A leucine on a loop, flanked by an isoleucine and a glycine, is the most distinctive residue of this site, which continues across the neighbouring strands. The target is a secretion system C-terminal sorting domain-containing protein from Bacteroidota, and the binder is a helical minibinder of 69 residues.

Target sequence: MIKKLLCVMLFLLSYGWTEAQQIATTTDNPLPLEEQLSFYPNPAKEEVQLTNTTGDLVECTVFNILGDKVVSKSLASVQTDLSLEHVPSGVYIVAFYYKGQTITERLIKE

Starting binder: SSERERLMDFLYSNLGEMMIHIKFETGKGEKAREIVKRAVREIEEARDDPEEAAAIFAKYFPELIELLD

Folding the sequences together gives this model.
Amino acid sequence: MIKKLLCVMLFLLSYGWTEAQQIATTTDNPLPLEEQLSFYPNPAKEEVQLTNTTGDLVECTVFNILGDKVVSKSLASVQTDLSLEHVPSGVYIVAFYYKGQTITERLIKE
Amino acid sequence: SSERERLMDFLYSNLGEMMIHIKFETGKGEKAREIVKRAVREIEEARDDPEEAAAIFAKYFPELIELLD
Repeated sequence: MIKKLLCVMLFLLSYGWTEAQQIATTTDNPLPLEEQLSFYPNPAKEEVQLTNTTGDLVECTVFNILGDKVVSKSLASVQTDLSLEHVPSGVYIVAFYYKGQTITERLIKE
Repeated sequence: SSERERLMDFLYSNLGEMMIHIKFETGKGEKAREIVKRAVREIEEARDDPEEAAAIFAKYFPELIELLD
């Protein structure tokens, strides 16, 4: 009896907590964050288009492989252009920072 | 680009991505940067030898993984 009650209470607390928190912080986007944040083309020549379908502001920073910031952009729109005109050819890391999560992707600049 | 150039891009990007994750997730970004600087320098010196370049990567990548701990 007491074990059943504890299971029901834990389930209700887990369900209610998850539901309440999900409602309070729920986005309109059920997709994994990695599918909501991307860029193209890759390889890139003079610019990339950054995609943000999260419905929120996302910060994007391009780093060289030594961790120096090359360029940063706030992504308030579904599509945002980022100029790479003055960026030397090479390998870079695009980092999206959103709600304490960091998503990185490789960028090849030609 | 050549197959060799694609290998170098792969090795460098994996080092760079790990460094950025360490920077944001652990605060040990400076330690990671110094490891990556050494790795990149050695891999560049082995640019004409893909097997050596991969061996150098395998030498340094575990050092980066330990910083995530």

All structures and effects here come from computer assessment of the interface, and none from bench measurements.

The loop in question holds target Ile65, Leu66, Gly67 and Asp68. At the start, binder helix 1 lies across target strand residues Phe63, Val91, Ile93, Thr102, Thr104 and Arg106 and also touches the loop, where helix 2 joins it. Each mutant is built on and compared with the template, meaning the best design so far. Substitutions always refer to the binder.

With D9L, in helix 1, computed binding goes down. Binder Asp9 rests against target Val91, so leucine might seem the more natural partner, but the mutant has no reliable bound model. The position may prefer a polar or acidic tip, and Asp9 stays.

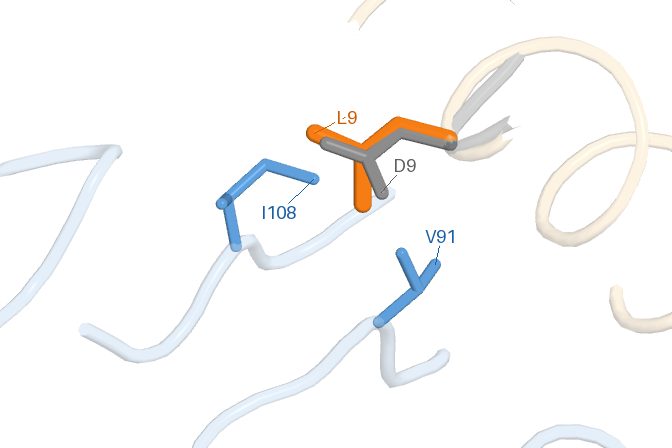
D9L near target Val91 and Ile108, with the old side chain in gray, the new one in orange and target residues in blue. Each close-up shows one of several predicted models, with close polar atoms joined by dashes; only those that persist from model to model count as bonds in the text.

Y12V, also in helix 1, leaves computed binding about level. Valine touches target Ile65 as the tyrosine does, and binder Lys23 picks up target Phe63. A smaller hydrophobic group apparently suffices in this pose, but the template is unchanged.

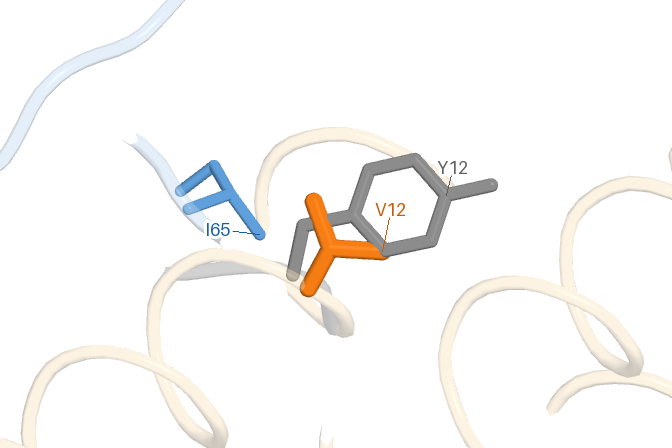
Y12V beside target Ile65.

R33Y, in helix 2, is predicted to weaken binding greatly. Binder Arg33 forms a salt bridge with target Asp68 and a hydrogen bond to the backbone of target Leu66. The mutant cannot be placed with confidence, plausibly because tyrosine has no positive charge to offer the aspartate.

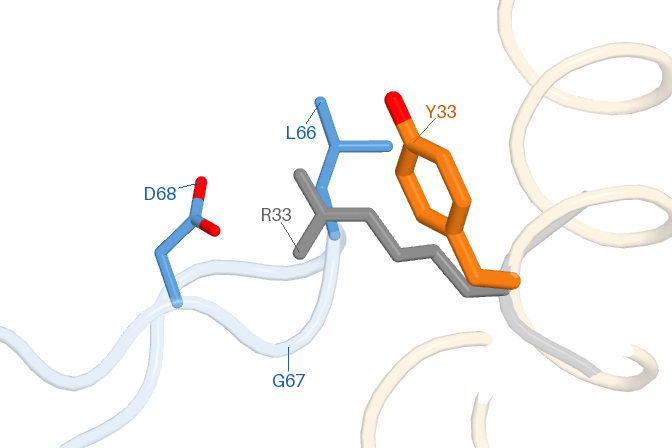
R33Y at target Leu66, Gly67 and Asp68.

For S13N+E17A, computed binding goes down sharply. In the template, binder Ser13 lies against target Arg106 and hydrogen-bonds to it, while binder Glu17 covers target Ile93 and Thr104. No dependable complex emerges for the mutant. Asparagine could crowd the arginine, or alanine could leave the strands uncovered, but the pair does not separate these possibilities.

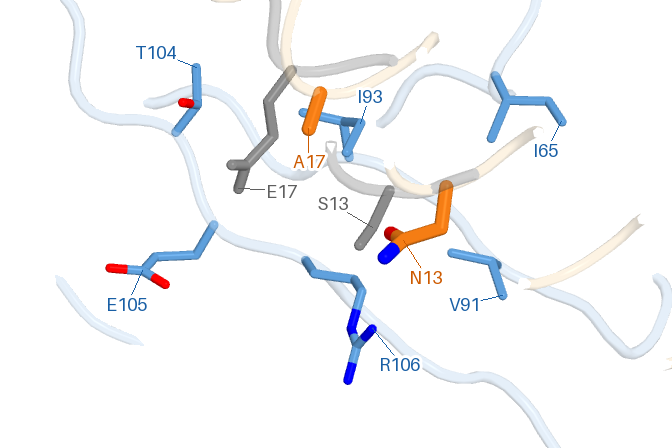
S13N+E17A with target residues including Ile93, Thr104 and Arg106.

R33K is predicted to strengthen binding greatly. Lysine keeps the salt bridge to target Asp68 and trades arginine's backbone hydrogen bond for packing against target Leu66. The binder also shifts: its Val36 and Lys37 now meet Leu66, and its Tyr12 reaches target Val91. In exchange, binder Met19 leaves target Gly67, and binder His21 loses its packing and hydrogen bond with target Thr104.

Taken with R33Y, this suggests that the charge matters and that the slimmer lysine lets helix 2 settle around the leucine. Burying that nonpolar side chain may be worth more than the lost hydrogen bonds. This mutant becomes the template.

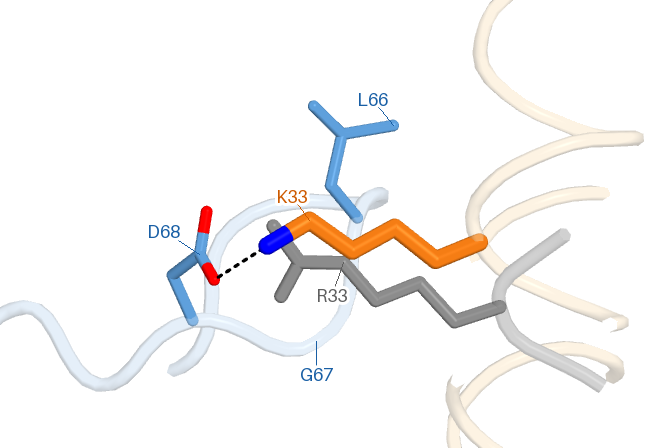
R33K at target Leu66, Gly67 and Asp68.

E17K+K37Y sends computed binding far down. Binder Glu17 touches target Ile93 and binder Lys37 touches target Leu66 in the template, whereas the mutant has no trustworthy placement. Reversing the charge near target Arg106 could cause repulsion, and a rigid ring could fit the loop poorly. Neither substitution can be blamed individually.

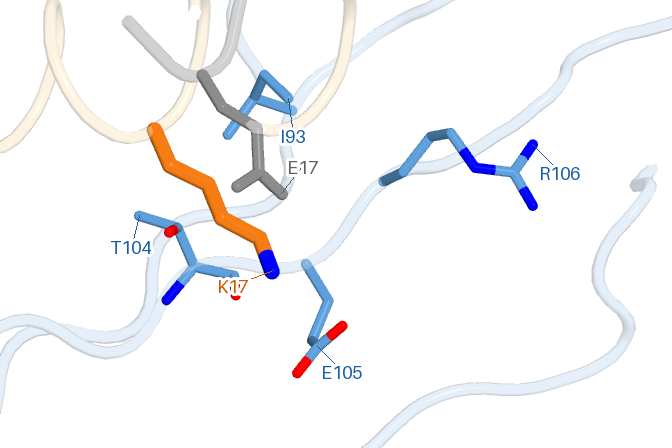
E17K with target Ile93, Thr104, Glu105 and Arg106.

With D9E, computed binding goes up. In the current template, binder Asp9 contacts target Val91 and Ile108, and glutamate has the same partners, so the contacts alone do not explain the gain. Perhaps the extra methylene fits those nonpolar residues better while retaining the acidic tip that leucine lacks. D9E joins R33K in the template.

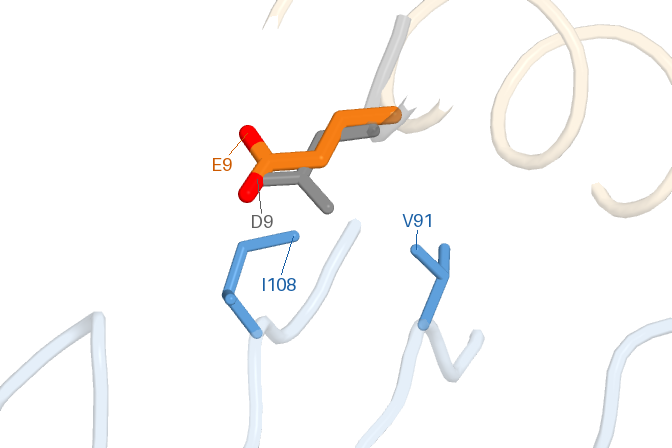
D9E next to target Val91 and Ile108.

M19A is predicted to weaken binding severely. Binder Met19 reaches from helix 1 to target Leu66, and with alanine there the bound arrangement becomes uncertain. A methyl group is probably too short to supply this helix's share of the packing around the leucine.

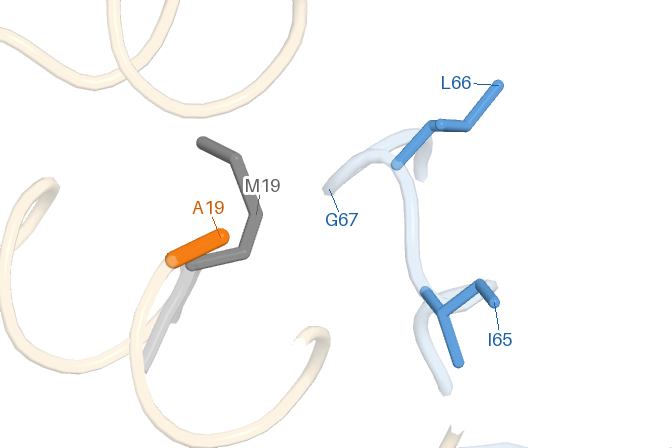
M19A facing target Ile65, Leu66 and Gly67.

Computed binding goes down steeply with S13L. Binder Ser13 now simply rests on target Arg106, and leucine keeps that contact while adding target Val91. However, binder Tyr12 loses Val91, and binder Val36 loses target Leu66. The larger side chain seems to win its new contact by displacing useful packing elsewhere, which is why a substitution has to be judged across the whole interface.

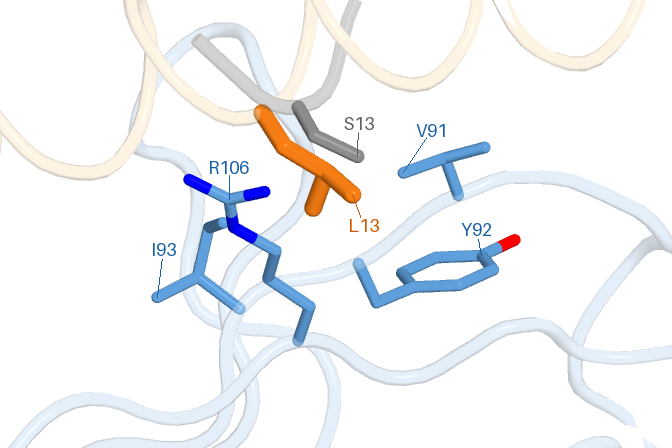
S13L among target Val91, Tyr92, Ile93 and Arg106.

Y12N is predicted to weaken binding by a wide margin. Binder Tyr12 spans target Ile65 and Val91, linking the loop to the strands, and the asparagine mutant yields no convincing complex. Since valine is tolerated here in the starting design, polarity is a likelier problem than size alone: an amide is a poor partner for aliphatic side chains.

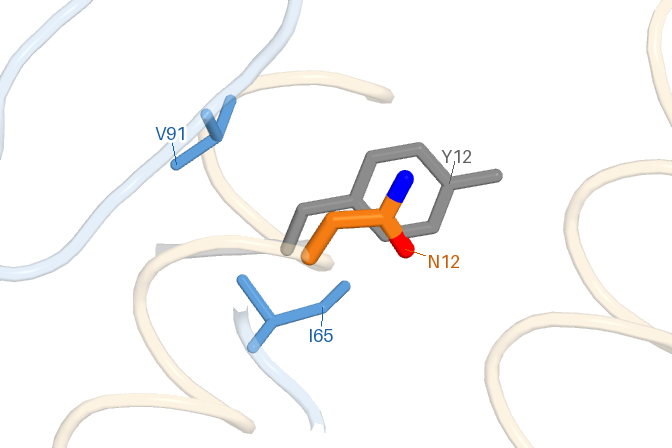
Y12N with target Ile65 and Val91.

On making V36T, in helix 2, computed binding goes down a long way. Binder Val36 sits against target Leu66, whereas threonine only grazes target Ile65. The binder moves, regaining the hydrogen bond from its His21 to target Thr104 but separating its Tyr12 from target Val91. Threonine is nearly the same shape as valine, so the likely cause is a hydroxyl where the leucine needs a nonpolar neighbour. The recovered hydrogen bond does not compensate.

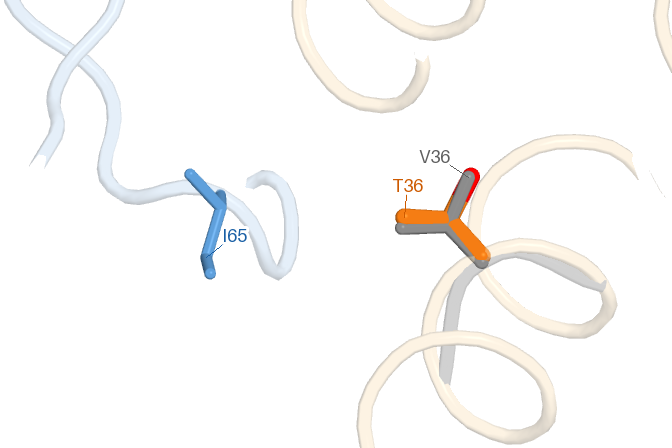
V36T near target Ile65.

F24K, in helix 1, is predicted to weaken binding heavily. The ring of binder Phe24 lies against target Phe63, and the lysine version cannot be positioned reliably. A charged, flexible side chain presumably suits this aromatic patch poorly.

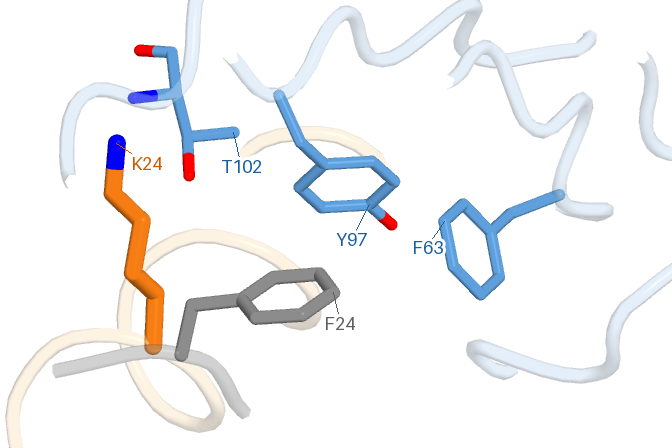
F24K with target Phe63, Tyr97 and Thr102.

S13A+F24L is predicted to strengthen binding. Binder Ala13 keeps serine's contact with target Arg106, and binder Leu24 meets target Tyr97 where phenylalanine meets target Phe63. Binder Lys23 also gains target Gly67. Staying small at 13 and hydrophobic at 24 fits the earlier results, although either substitution could account for the gain. Both enter the template.

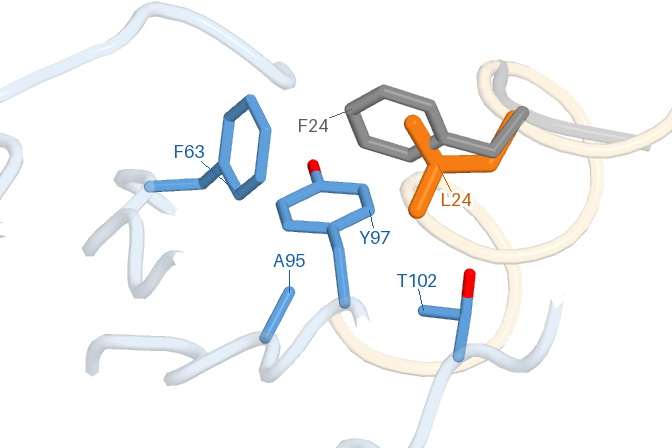
F24L among target Phe63, Ala95, Tyr97 and Thr102.

With F57K, in helix 3, computed binding goes down drastically. Binder Phe57 has no persistent contact with the target, and the mutant has no credible bound model, so interface contacts offer no explanation. One possibility is that the phenylalanine supports the binder's own fold, which a lysine would disturb.

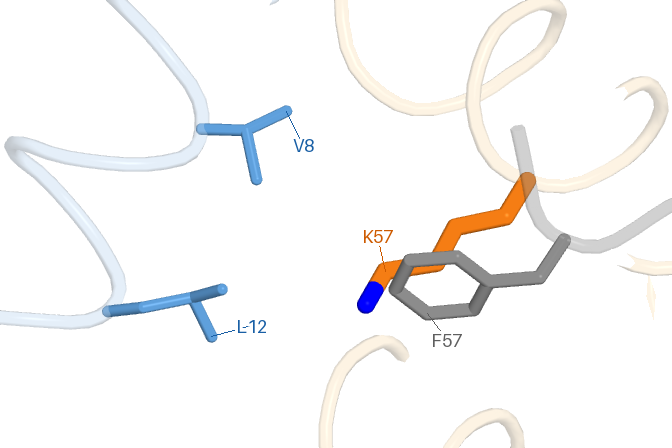
F57K with target Val8 and Leu12.

Y12F makes little difference to computed binding. Phenylalanine retains tyrosine's contacts with target Ile65 and Val91, and binder Val40 comes against Ile65 too. The hydroxyl therefore looks dispensable, consistent with a position that mainly supplies nonpolar surface. The template keeps Tyr12.

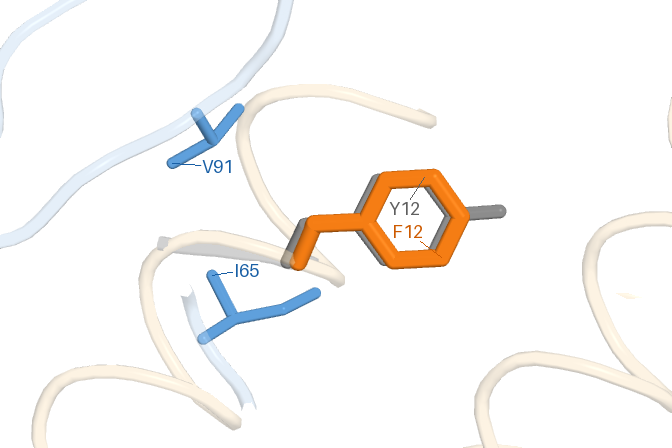
Y12F beside target Ile65 and Val91.

For F61Y+E66A, computed binding is essentially unchanged. Both binder positions lie in helix 3, and neither engages the target consistently before or after substitution, which probably explains the indifference. The pair is not carried forward.

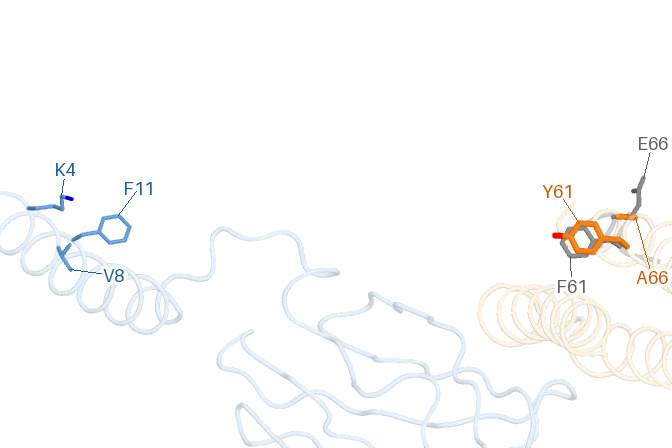
F61Y+E66A with target Lys4, Val8 and Phe11.

The best design overall is D9E+S13A+F24L+R33K. Its predicted binding is far stronger than that of the starting binder, and its interface is modelled with confidence.

Final binder: SSERERLMEFLYANLGEMMIHIKLETGKGEKAKEIVKRAVREIEEARDDPEEAAAIFAKYFPELIELLD

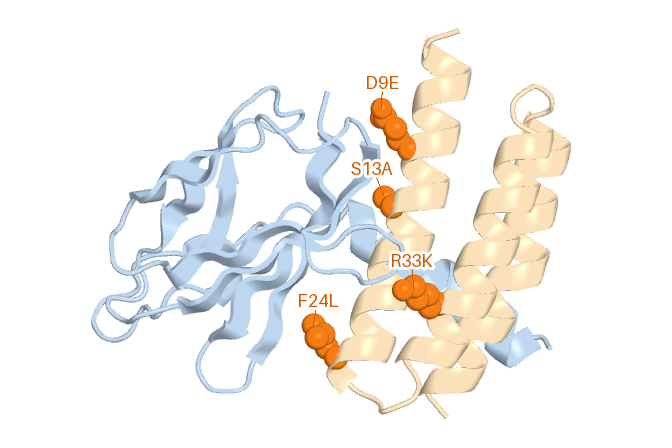
The whole final complex, with the target in pale blue, the binder in pale orange and the side chains that differ from the start as orange spheres.

What the predictions favor most is close packing around target Leu66, supplied by binder Met19, Val36, Lys33 and Lys37, together with a salt bridge to target Asp68. That means a long hydrophobic side chain at binder position 19, a nonpolar one at 36, and lysine in preference to arginine at 33.

Along helix 1, they favor glutamate at 9 against target Val91 and Ile108, a hydrophobic residue at 12 against target Ile65 and Val91, a small one at 13 beside target Arg106, and a hydrophobic one at 24 near target Phe63 and Tyr97. Binder Glu17 and Ile20 cover target Ile93, and binder Ile20 and Lys23 meet target Phe63. These roles are less well tested, since Ile20 and Lys23 are never substituted, and Glu17, like Lys37, changes only in pairs.

For predicted binding, the things to avoid are polar or charged replacements at binder positions 12, 24 and 36, bulk at 13, truncation at 19, and loss of the charge at 9 or 33. Binder Phe57 is also worth keeping, even though it makes no lasting contact with the target.